A binder for this site on the nucleotidyltransferase domain-containing protein from Eubacteriales faces a mixed chemical problem. A helix bearing nonpolar side chains, a polar loop and a strand lie close together, with charged groups among them. Covering nonpolar surface is generally favorable, but polar groups stripped of water need new partners.

The target sequence is: MNVNSFNKEIDYIKKQLIEKFNPKEIILFGSVAKGIFREDSDIDLCIIKDTMNKRELLTNIYVNIESNIPFDLVLYTNEEWNNCINDKSSFAYSIINTGVKIYG

The starting binder, a nanobody, is: EVQLVESGGGLVQAGGSLRLSCAASGFTSGLRNMGWYRQAPGKQRVVVASIFGEGITYYPDSVKGRFTISRDNAKNTVYLQMNSLKPEDTAVYYCAKIKNVRNPENNHWGQGTQVTVSS

Predicted structure:
């Protein structure tokens, strides 16, 4: 799998997320965001979207988003995101400082 | 190279239980987004359990409450616990690394294990 295939697939996932779920922000993170591509690499996405039930929203996204490359999601509400990105020990801090915002 | 090998299938009476195992190898990113699918004779392969990310699971209504997916990352193994089995659960069961739950054509697949539930 090459850079162009990952970029096409990321764009395909992004368009579906926007259309079906209307997130506030999408951030690509992990190895693919750092430019490290392996044949079995997953696409790691951070989603910022307010919800009353994070587990239900994540399940709906995983079930309804089509992708030829495996993807993994981390979900924050807007308040959680804003609080966590100020904490240097948090996973959100790592995402905002090493990831690539692709929507929002 | 990714390889998935299913085991634990067999013949069981209705109401019985089976535990399927899927040994995975060749993954460098761990056992994210794994699933079990089944294919009955003359039918398409359909999902019966999925496990994602931090342990989020999905089950269709036909098996919800009876089937439980789990994984053991230390052993690189995914499990399907099947309880209260019914004759309609008879199928070849496949382990998958999931790319798309509902449109699974491009998933990585094992070779399958037969489960037969007698009435």
């Amino acid at each position: 799998m090459n850079v162009n295939s990952f970029n096409k697939e990321i764009d395909y996932i992004k368009k579906q997320l926007i259309e079906k779920f209307n997130p506030k922000e999408i951030i690509l993170f992990g190895s693919v965001a750092k430019g490290i591509f392996r044949e079995d690499s997953d696409i790691d996405l951070c989603i910022i979207k307010d919800t009353m039930n994070k587990r239900e929203l994540l399940t709906n996204i995983y079930v309804n988003i089509e992708s030829n490359i495996p993807f993994d999601l981390v979900l924050y509400t807007n308040e959680e995101w804003n609080n966590c990105i100020n904490d240097k020990s948090s996973f959100a801090y790592s995402i905002i400082n090493t990831g690539v915002k692709i929507y929002g | 190279e990714v390889q998935l090998v299913e085991s634990g299938g067999g013949l069981v009476q209705a109401g019985g239980s089976l535990r399927l195992s899927c040994a995975a190898s060749g993954f460098t990113s761990g056992l994210r987004n794994m699933g079990w699918y089944r294919q009955a004779p003359g039918k398409q392969r359909v999902v019966v359990a999925s496990i994602f990310g931090e342990g989020i699971t999905y089950y269709p209504d036909s098996v919800k409450g009876r089937f439980t997916i789990s994984r053991d990352n230390a052993k690189n193994t995914v499990y399907l616990q099947m309880n209260s089995l019914k004759p309609e659960d008879t199928a070849v069961y496949y382990c998958a690394k999931i790319k798309n739950v509902r449109n699974p054509e491009n998933n990585h697949w094992g070779q399958g294990t037969q489960v037969t539930v007698s009435s």

All structures and outcomes here are computed, and none has been checked by experiment. Residues are numbered sequentially along each chain, not by an antibody scheme. Every swap is made in the binder, and each variant is compared with the working design, the best so far.

## Arg102Pro

Arg102, in the binder's CDR3 loop, rests against Val63 of the target helix. Does Arg102Pro reduce predicted affinity?

Yes, it reduces it, and the swap is dropped. No reliable pose emerges, so the cause is uncertain, but CDR3 may depend on arginine for its placement in this particular sequence.

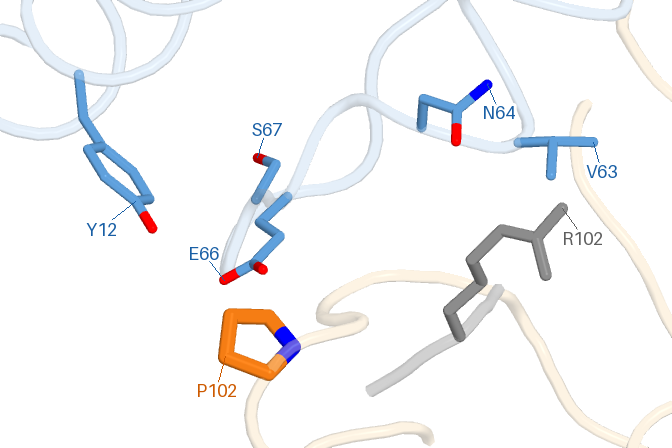
Arg102Pro is overlaid on the earlier pose, with the old side chain gray, the new one orange, and target residues including Val63, Asn64 and Glu66 blue. These views use one predicted model apiece and draw its polar contacts as dashes; a bond that most other predictions lack is treated as absent in the text.

## Tyr58Ile

Tyr58 in CDR2 lies against target Thr59 and Val63. Is the target expected to be bound less tightly after Tyr58Ile?

No, about equally tightly, so Tyr58 stays. Isoleucine covers the same residues, while binder Gly53 gains a backbone hydrogen bond to target Asp72 and binder Glu54 meets target Leu58. Nonpolar bulk seems to serve here without a ring.

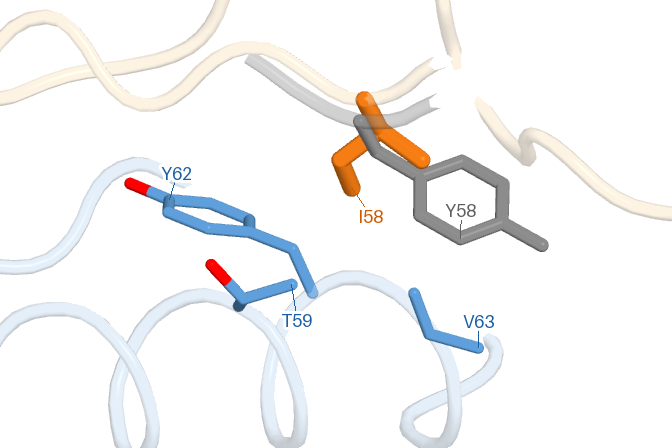
Tyr58Ile is shown beside target Thr59, Tyr62 and Val63.

## Arg102Glu

Arg102Glu reverses the charge of a side chain touching target Val63. Is this variant predicted to be the better binder?

No, it is predicted to be worse and is set aside. It cannot be placed with confidence, though repulsion from the acidic target is one possible reason.

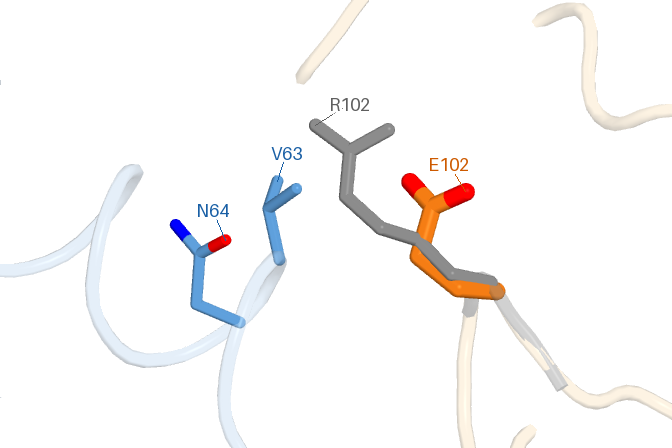
Arg102Glu appears with target Val63 and Asn64.

## Phe52Ile

Phe52 in CDR2 packs against target Tyr62. Is Phe52Ile a predicted improvement over the working design?

No, it is a step backward, and Phe52 stays. The pose is uncertain, but a shorter, branched side chain probably cannot reproduce the contact between two aromatic rings.

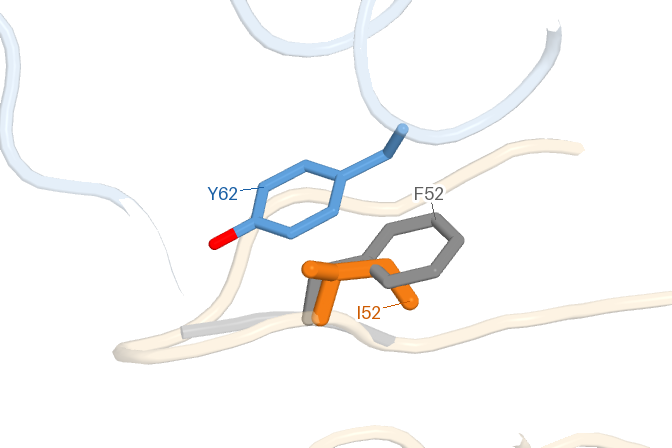
Phe52Ile is laid onto the earlier pose beside target Tyr62.

## Arg102Gly

Arg102Gly removes the side chain that meets target Val63. Does the modelled binder hold on any differently?

Yes, it loses hold, with no dependable pose, and the working design is unchanged. Three chemically different replacements have now fared worse, suggesting that their shared problem in this background is the loss of arginine.

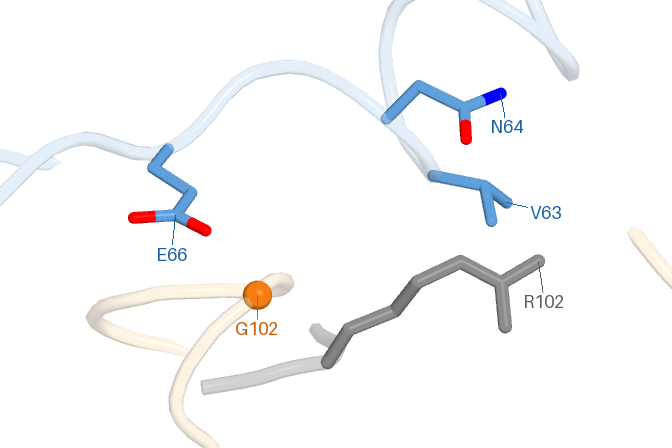
Arg102Gly is shown near target Val63, Asn64 and Glu66.

## Ser29Thr, Ile56Arg and Asn106Phe

Ser29 in CDR1 grazes target Asp40 and Asp42, Ile56 in CDR2 sits on target Leu58 and Thr59, and Asn106 in CDR3 hydrogen-bonds to target Asn68. Are Ser29Thr, Ile56Arg and Asn106Phe together bad news for predicted binding?

Yes, they are, and none is kept. The pose is unresolved. A charge on a nonpolar patch or a lost hydrogen bond could be responsible, but no swap can be singled out.

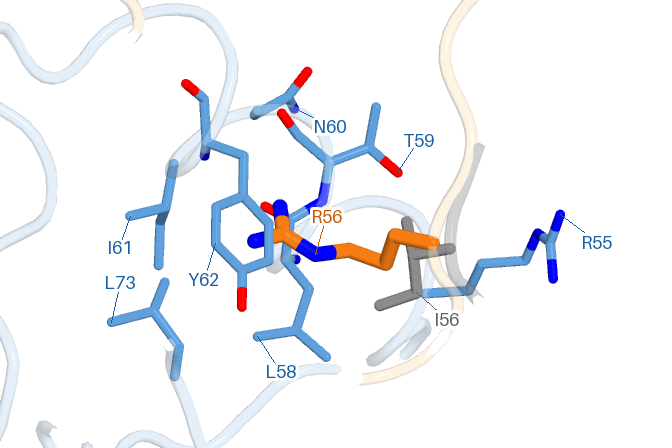
Ile56Arg is laid onto the earlier pose near target Arg55, Leu58 and Thr59.

## Thr28Trp

Thr28 in CDR1 touches target Asp40 and hydrogen-bonds to it through both backbone and side chain. Does Thr28Trp reduce predicted affinity?

No, it leaves it about as it is, and Thr28 stays. Tryptophan finds no lasting partner, while binder Gly55 gains a backbone hydrogen bond to target Arg55. Either the Asp40 contacts matter little or the new bond offsets their loss.

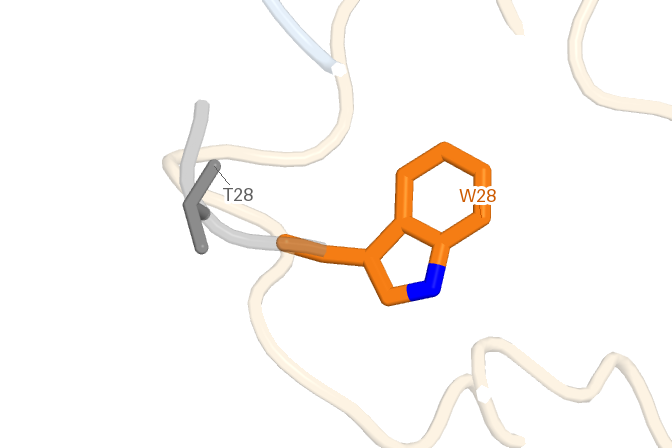
Thr28Trp is shown with the old binder laid onto the new pose and no target residue close enough to draw.

## Gly26Arg

Gly26 in CDR1 only brushes target Asp40. Should we expect the target to be bound less tightly after Gly26Arg?

No, the prediction is tighter binding, and this becomes the working design. Arg26 makes no steady contact, although the bond from binder Gly55 to target Arg55 appears again. The contacts do not clearly explain the gain; long-range attraction to the acidic target may contribute.

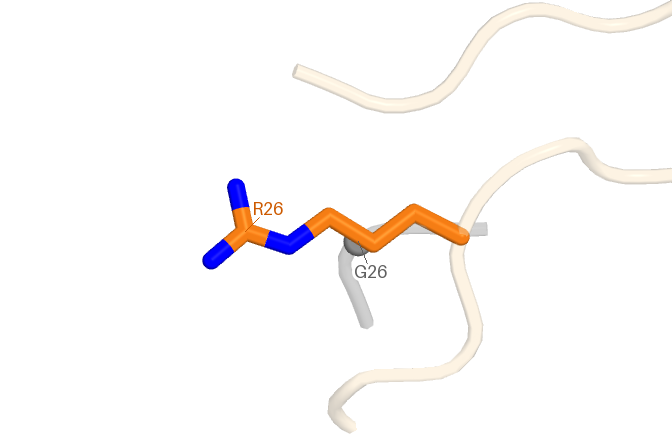
Gly26Arg is shown with no target residue near enough to draw.

## Asn33Phe

Asn33 in CDR1 hydrogen-bonds to the backbone of target Phe71. Is Asn33Phe predicted to give the better binder?

No, a comparable one, so Asn33 stays. The ring packs against target Tyr62, Pro70 and Phe71, and the pose shifts. Binder Arg32 loses its salt bridge to target Asp44, the binder's Gly55 bond disappears, and binder Glu54 approaches the like-charged target Asp72. Added packing and polar costs may cancel.

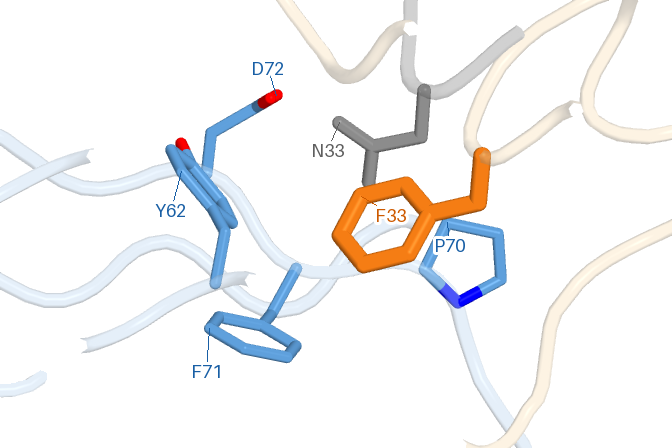
Asn33Phe appears among target Tyr62, Pro70, Phe71 and Asp72.

## Lys99Val

Lys99 in CDR3 leans on target Asn68. Does Lys99Val improve on the working design's computed binding?

Yes, and it is carried forward. Valine contacts target Asn68, Ile69 and Pro70, and binder Asn33 gains a hydrogen bond to target Asp72. A compact nonpolar group probably suits this stretch of loop better than a long, charged one.

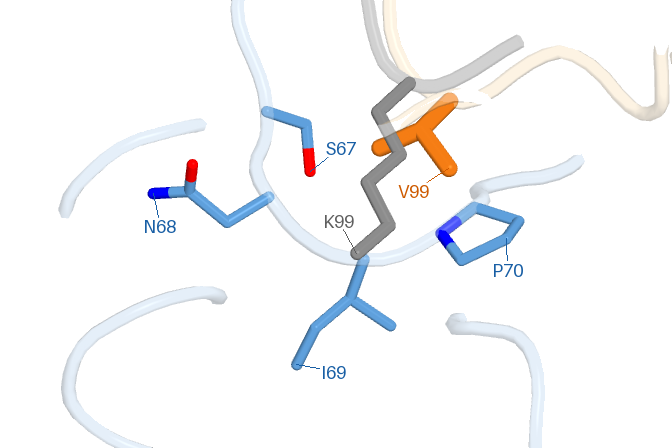
Lys99Val is shown against target Ser67, Asn68, Ile69 and Pro70.

## Asn100Ser

Asn100 in CDR3 packs against target Glu66. With Asn100Ser, does the binder hold on any differently?

Yes, it is predicted to hold on better, and the swap is kept. Serine only skims target Ile65, Glu66 and Ser67, and binder Arg32 loses its salt bridge to target Asp44. These contacts do not account for the gain, though a smaller residue may fit the loop more easily.

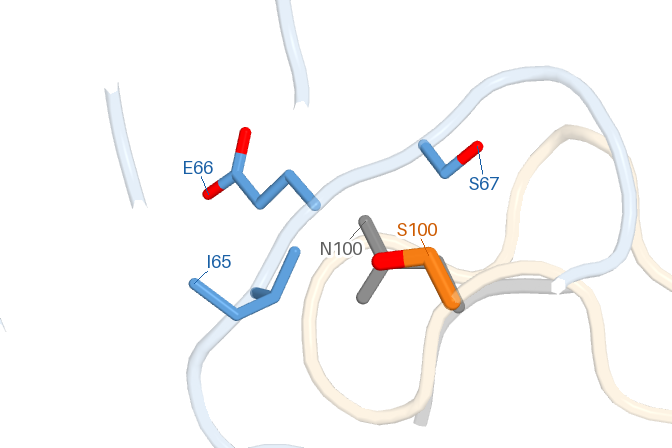
Asn100Ser appears beside target Ile65, Glu66 and Ser67.

## Ile56Trp

Ile56 now nestles against target Arg55, Leu58 and Thr59. Is Ile56Trp bad news for predicted binding?

Yes, very bad news, and Ile56 stays. No trustworthy pose is found. The large indole probably cannot fit where isoleucine meets the helix.

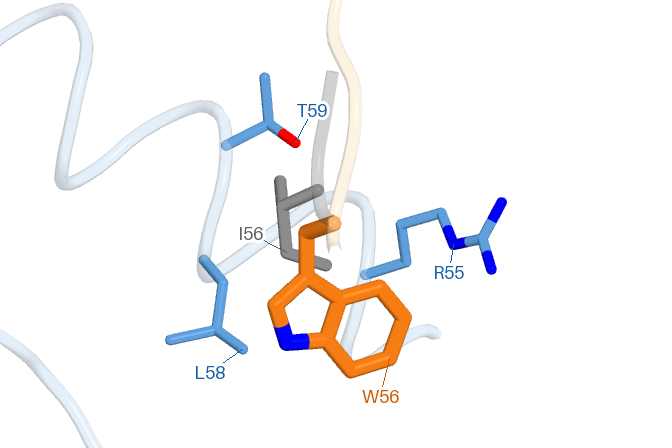
Ile56Trp is shown with target Arg55, Leu58 and Thr59.

## Leu31Thr

Leu31 in CDR1 has no stable contact with the target. Does Leu31Thr reduce predicted affinity?

No, it raises it, and the swap joins the working design. Threonine has no steady partner either. Binder Glu54 gains a backbone hydrogen bond to target Arg55 and binder Asn103 meets target Glu66, while binder Thr28 and Asn33 lose hydrogen bonds to target Asp40 and Asp72, respectively. The effect seems indirect, perhaps through how the loops settle.

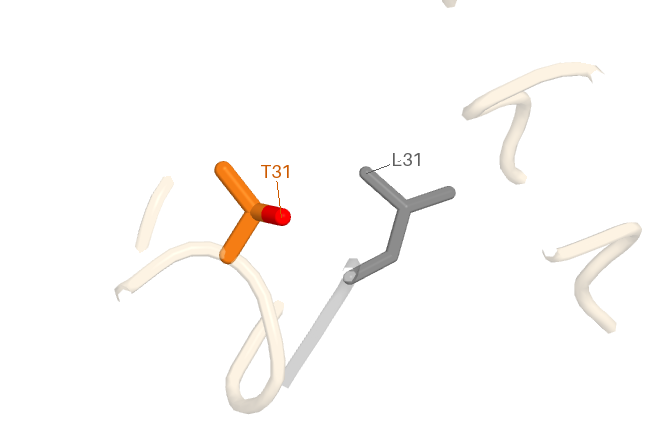
Leu31Thr is shown with no target residue within drawing range.

## Arg102Pro in a new background

Arg102 now packs against target Val63 and hydrogen-bonds to its backbone and to target Asn64. Is the target expected to be bound less tightly after Arg102Pro?

No, about equally tightly this time, and the working design is unchanged. Proline lies along target Val63 through Glu66. Binder Ser100 gains hydrogen bonds to the backbone of target Ile65 and Ser67, while binder Glu54 loses its bond to target Arg55. The intervening swaps apparently let CDR3 accommodate proline.

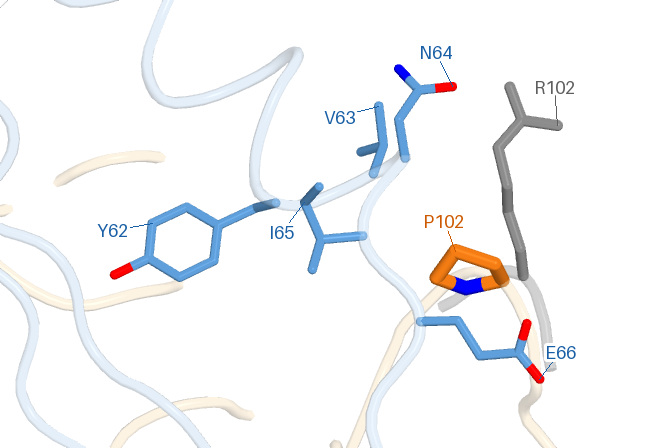
Arg102Pro appears alongside target Val63, Asn64, Ile65 and Glu66.

## Tyr58Glu, Ser100Glu and Asn106Asp

Tyr58 covers target Thr59 and Val63, Ser100 skims the target loop around Glu66, and Asn106 hydrogen-bonds to target Asn68. Is a variant with Tyr58Glu, Ser100Glu and Asn106Asp predicted to be the better binder?

No, it is predicted to be far worse and is discarded. Its pose is unreliable. Three added carboxylates may be repelled by the acidic target or costly to bury, but their separate effects are unknown.

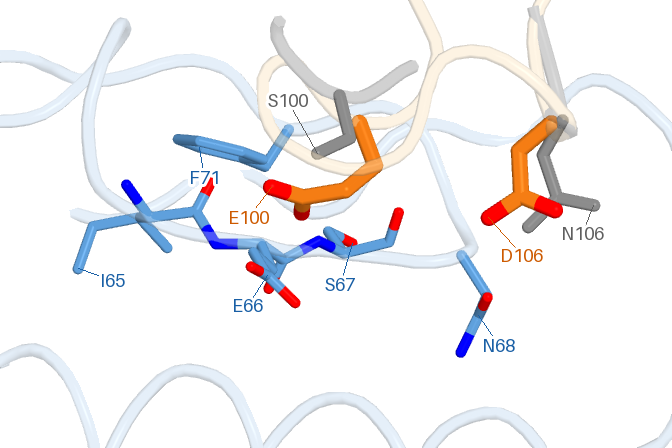
Ser100Glu and Asn106Asp are laid onto the earlier pose near target Glu66, Ser67 and Asn68.

## Arg32His

Arg32 in CDR1 lies against target Asp72 and forms a salt bridge with it. Is Arg32His a predicted improvement?

No, it is a step backward, and the working design stands. Histidine only grazes target Asp42. Shorter and mostly neutral, it gives up the salt bridge, apparently with nothing in this variant to compensate.

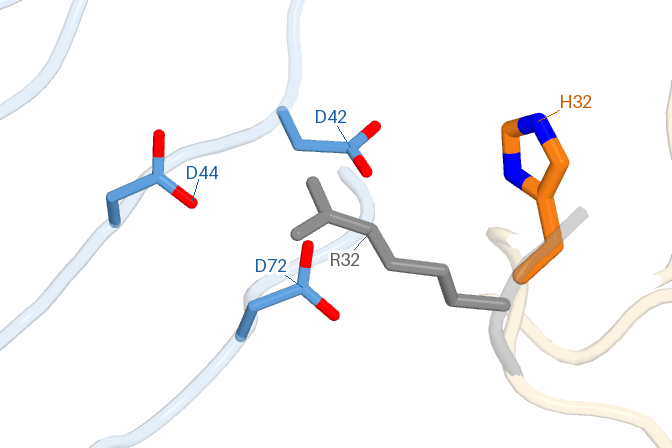
Arg32His is shown near target Asp42, Asp44 and Asp72.

## Arg32His, Glu54Gln and Arg102Pro

Arg32 pairs with target Asp72, Glu54 in CDR2 makes a backbone hydrogen bond to target Arg55, and Arg102 engages target Val63 and Asn64. With Arg32His, Glu54Gln and Arg102Pro together, does the binder hold on any differently?

Yes, it is predicted to hold on better, and all three are kept. His32 again just brushes target Asp42, Gln54 hydrogen-bonds to the backbone of target Leu73, and Pro102 lines target Val63 through Glu66. Binder Ser100 again bonds to the target loop's backbone.

Alone, Arg32His is worse and Arg102Pro neutral, but Glu54Gln is never tried separately, so the credit belongs to the combination. Removing a negative charge near target Asp72 may make the binder's Arg32 less necessary.

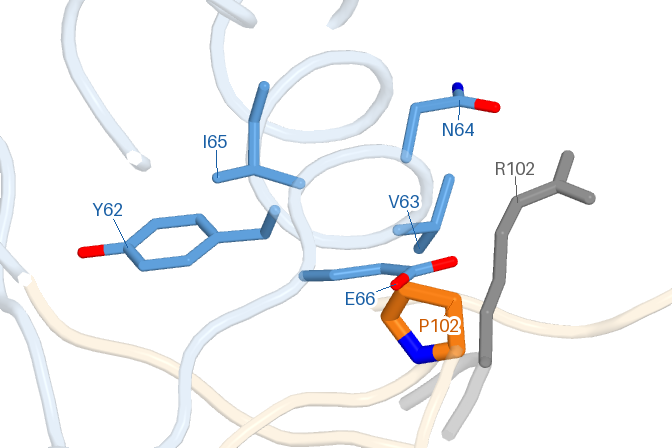
Arg102Pro is shown against target Tyr62 through Glu66.

## What the predictions favor

The last variant is the best overall, with predicted binding far better than that of the start. It carries Gly26Arg, Leu31Thr, Arg32His, Glu54Gln, Lys99Val, Asn100Ser and Arg102Pro.

Its sequence is: EVQLVESGGGLVQAGGSLRLSCAASRFTSGTHNMGWYRQAPGKQRVVVASIFGQGITYYPDSVKGRFTISRDNAKNTVYLQMNSLKPEDTAVYYCAKIVSVPNPENNHWGQGTQVTVSS

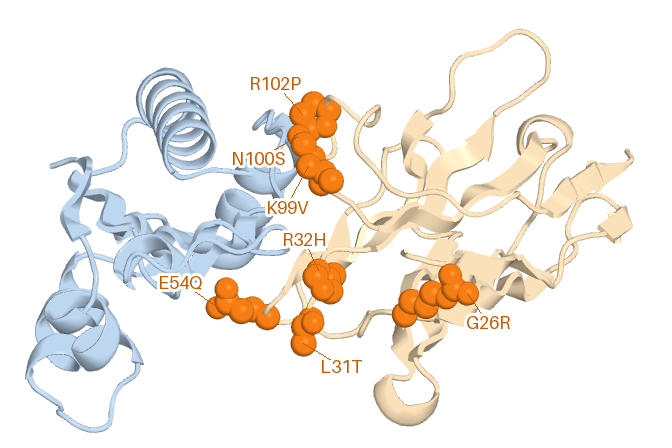
The final complex has the target in pale blue, the binder in pale orange, and side chains that differ from the start as orange spheres.

Against the target helix, the predictions favor fitted nonpolar side chains on the binder: an aromatic at 52 for target Tyr62, a moderately sized isoleucine at 56, and tyrosine or isoleucine at 58. Along the helix end and the following loop, they favor a compact CDR3 run of Val99, Ser100, Val101 and Pro102. Neutral polar binder residues supply hydrogen bonds, with Asn33, Gln54 and Ser100 reaching the target backbone and Asn106 reaching target Asn68. Binder Arg26 and Thr31 appear to help without steady contact.

The predictions argue against great bulk at 56, loss of the ring at 52, and several added acids facing this target. Positions 32 and 102 depend on context: proline at 102 is tolerated only after other swaps, and histidine at 32 is favored only in combination, so neither arginine should be replaced without regard to the rest of the interface.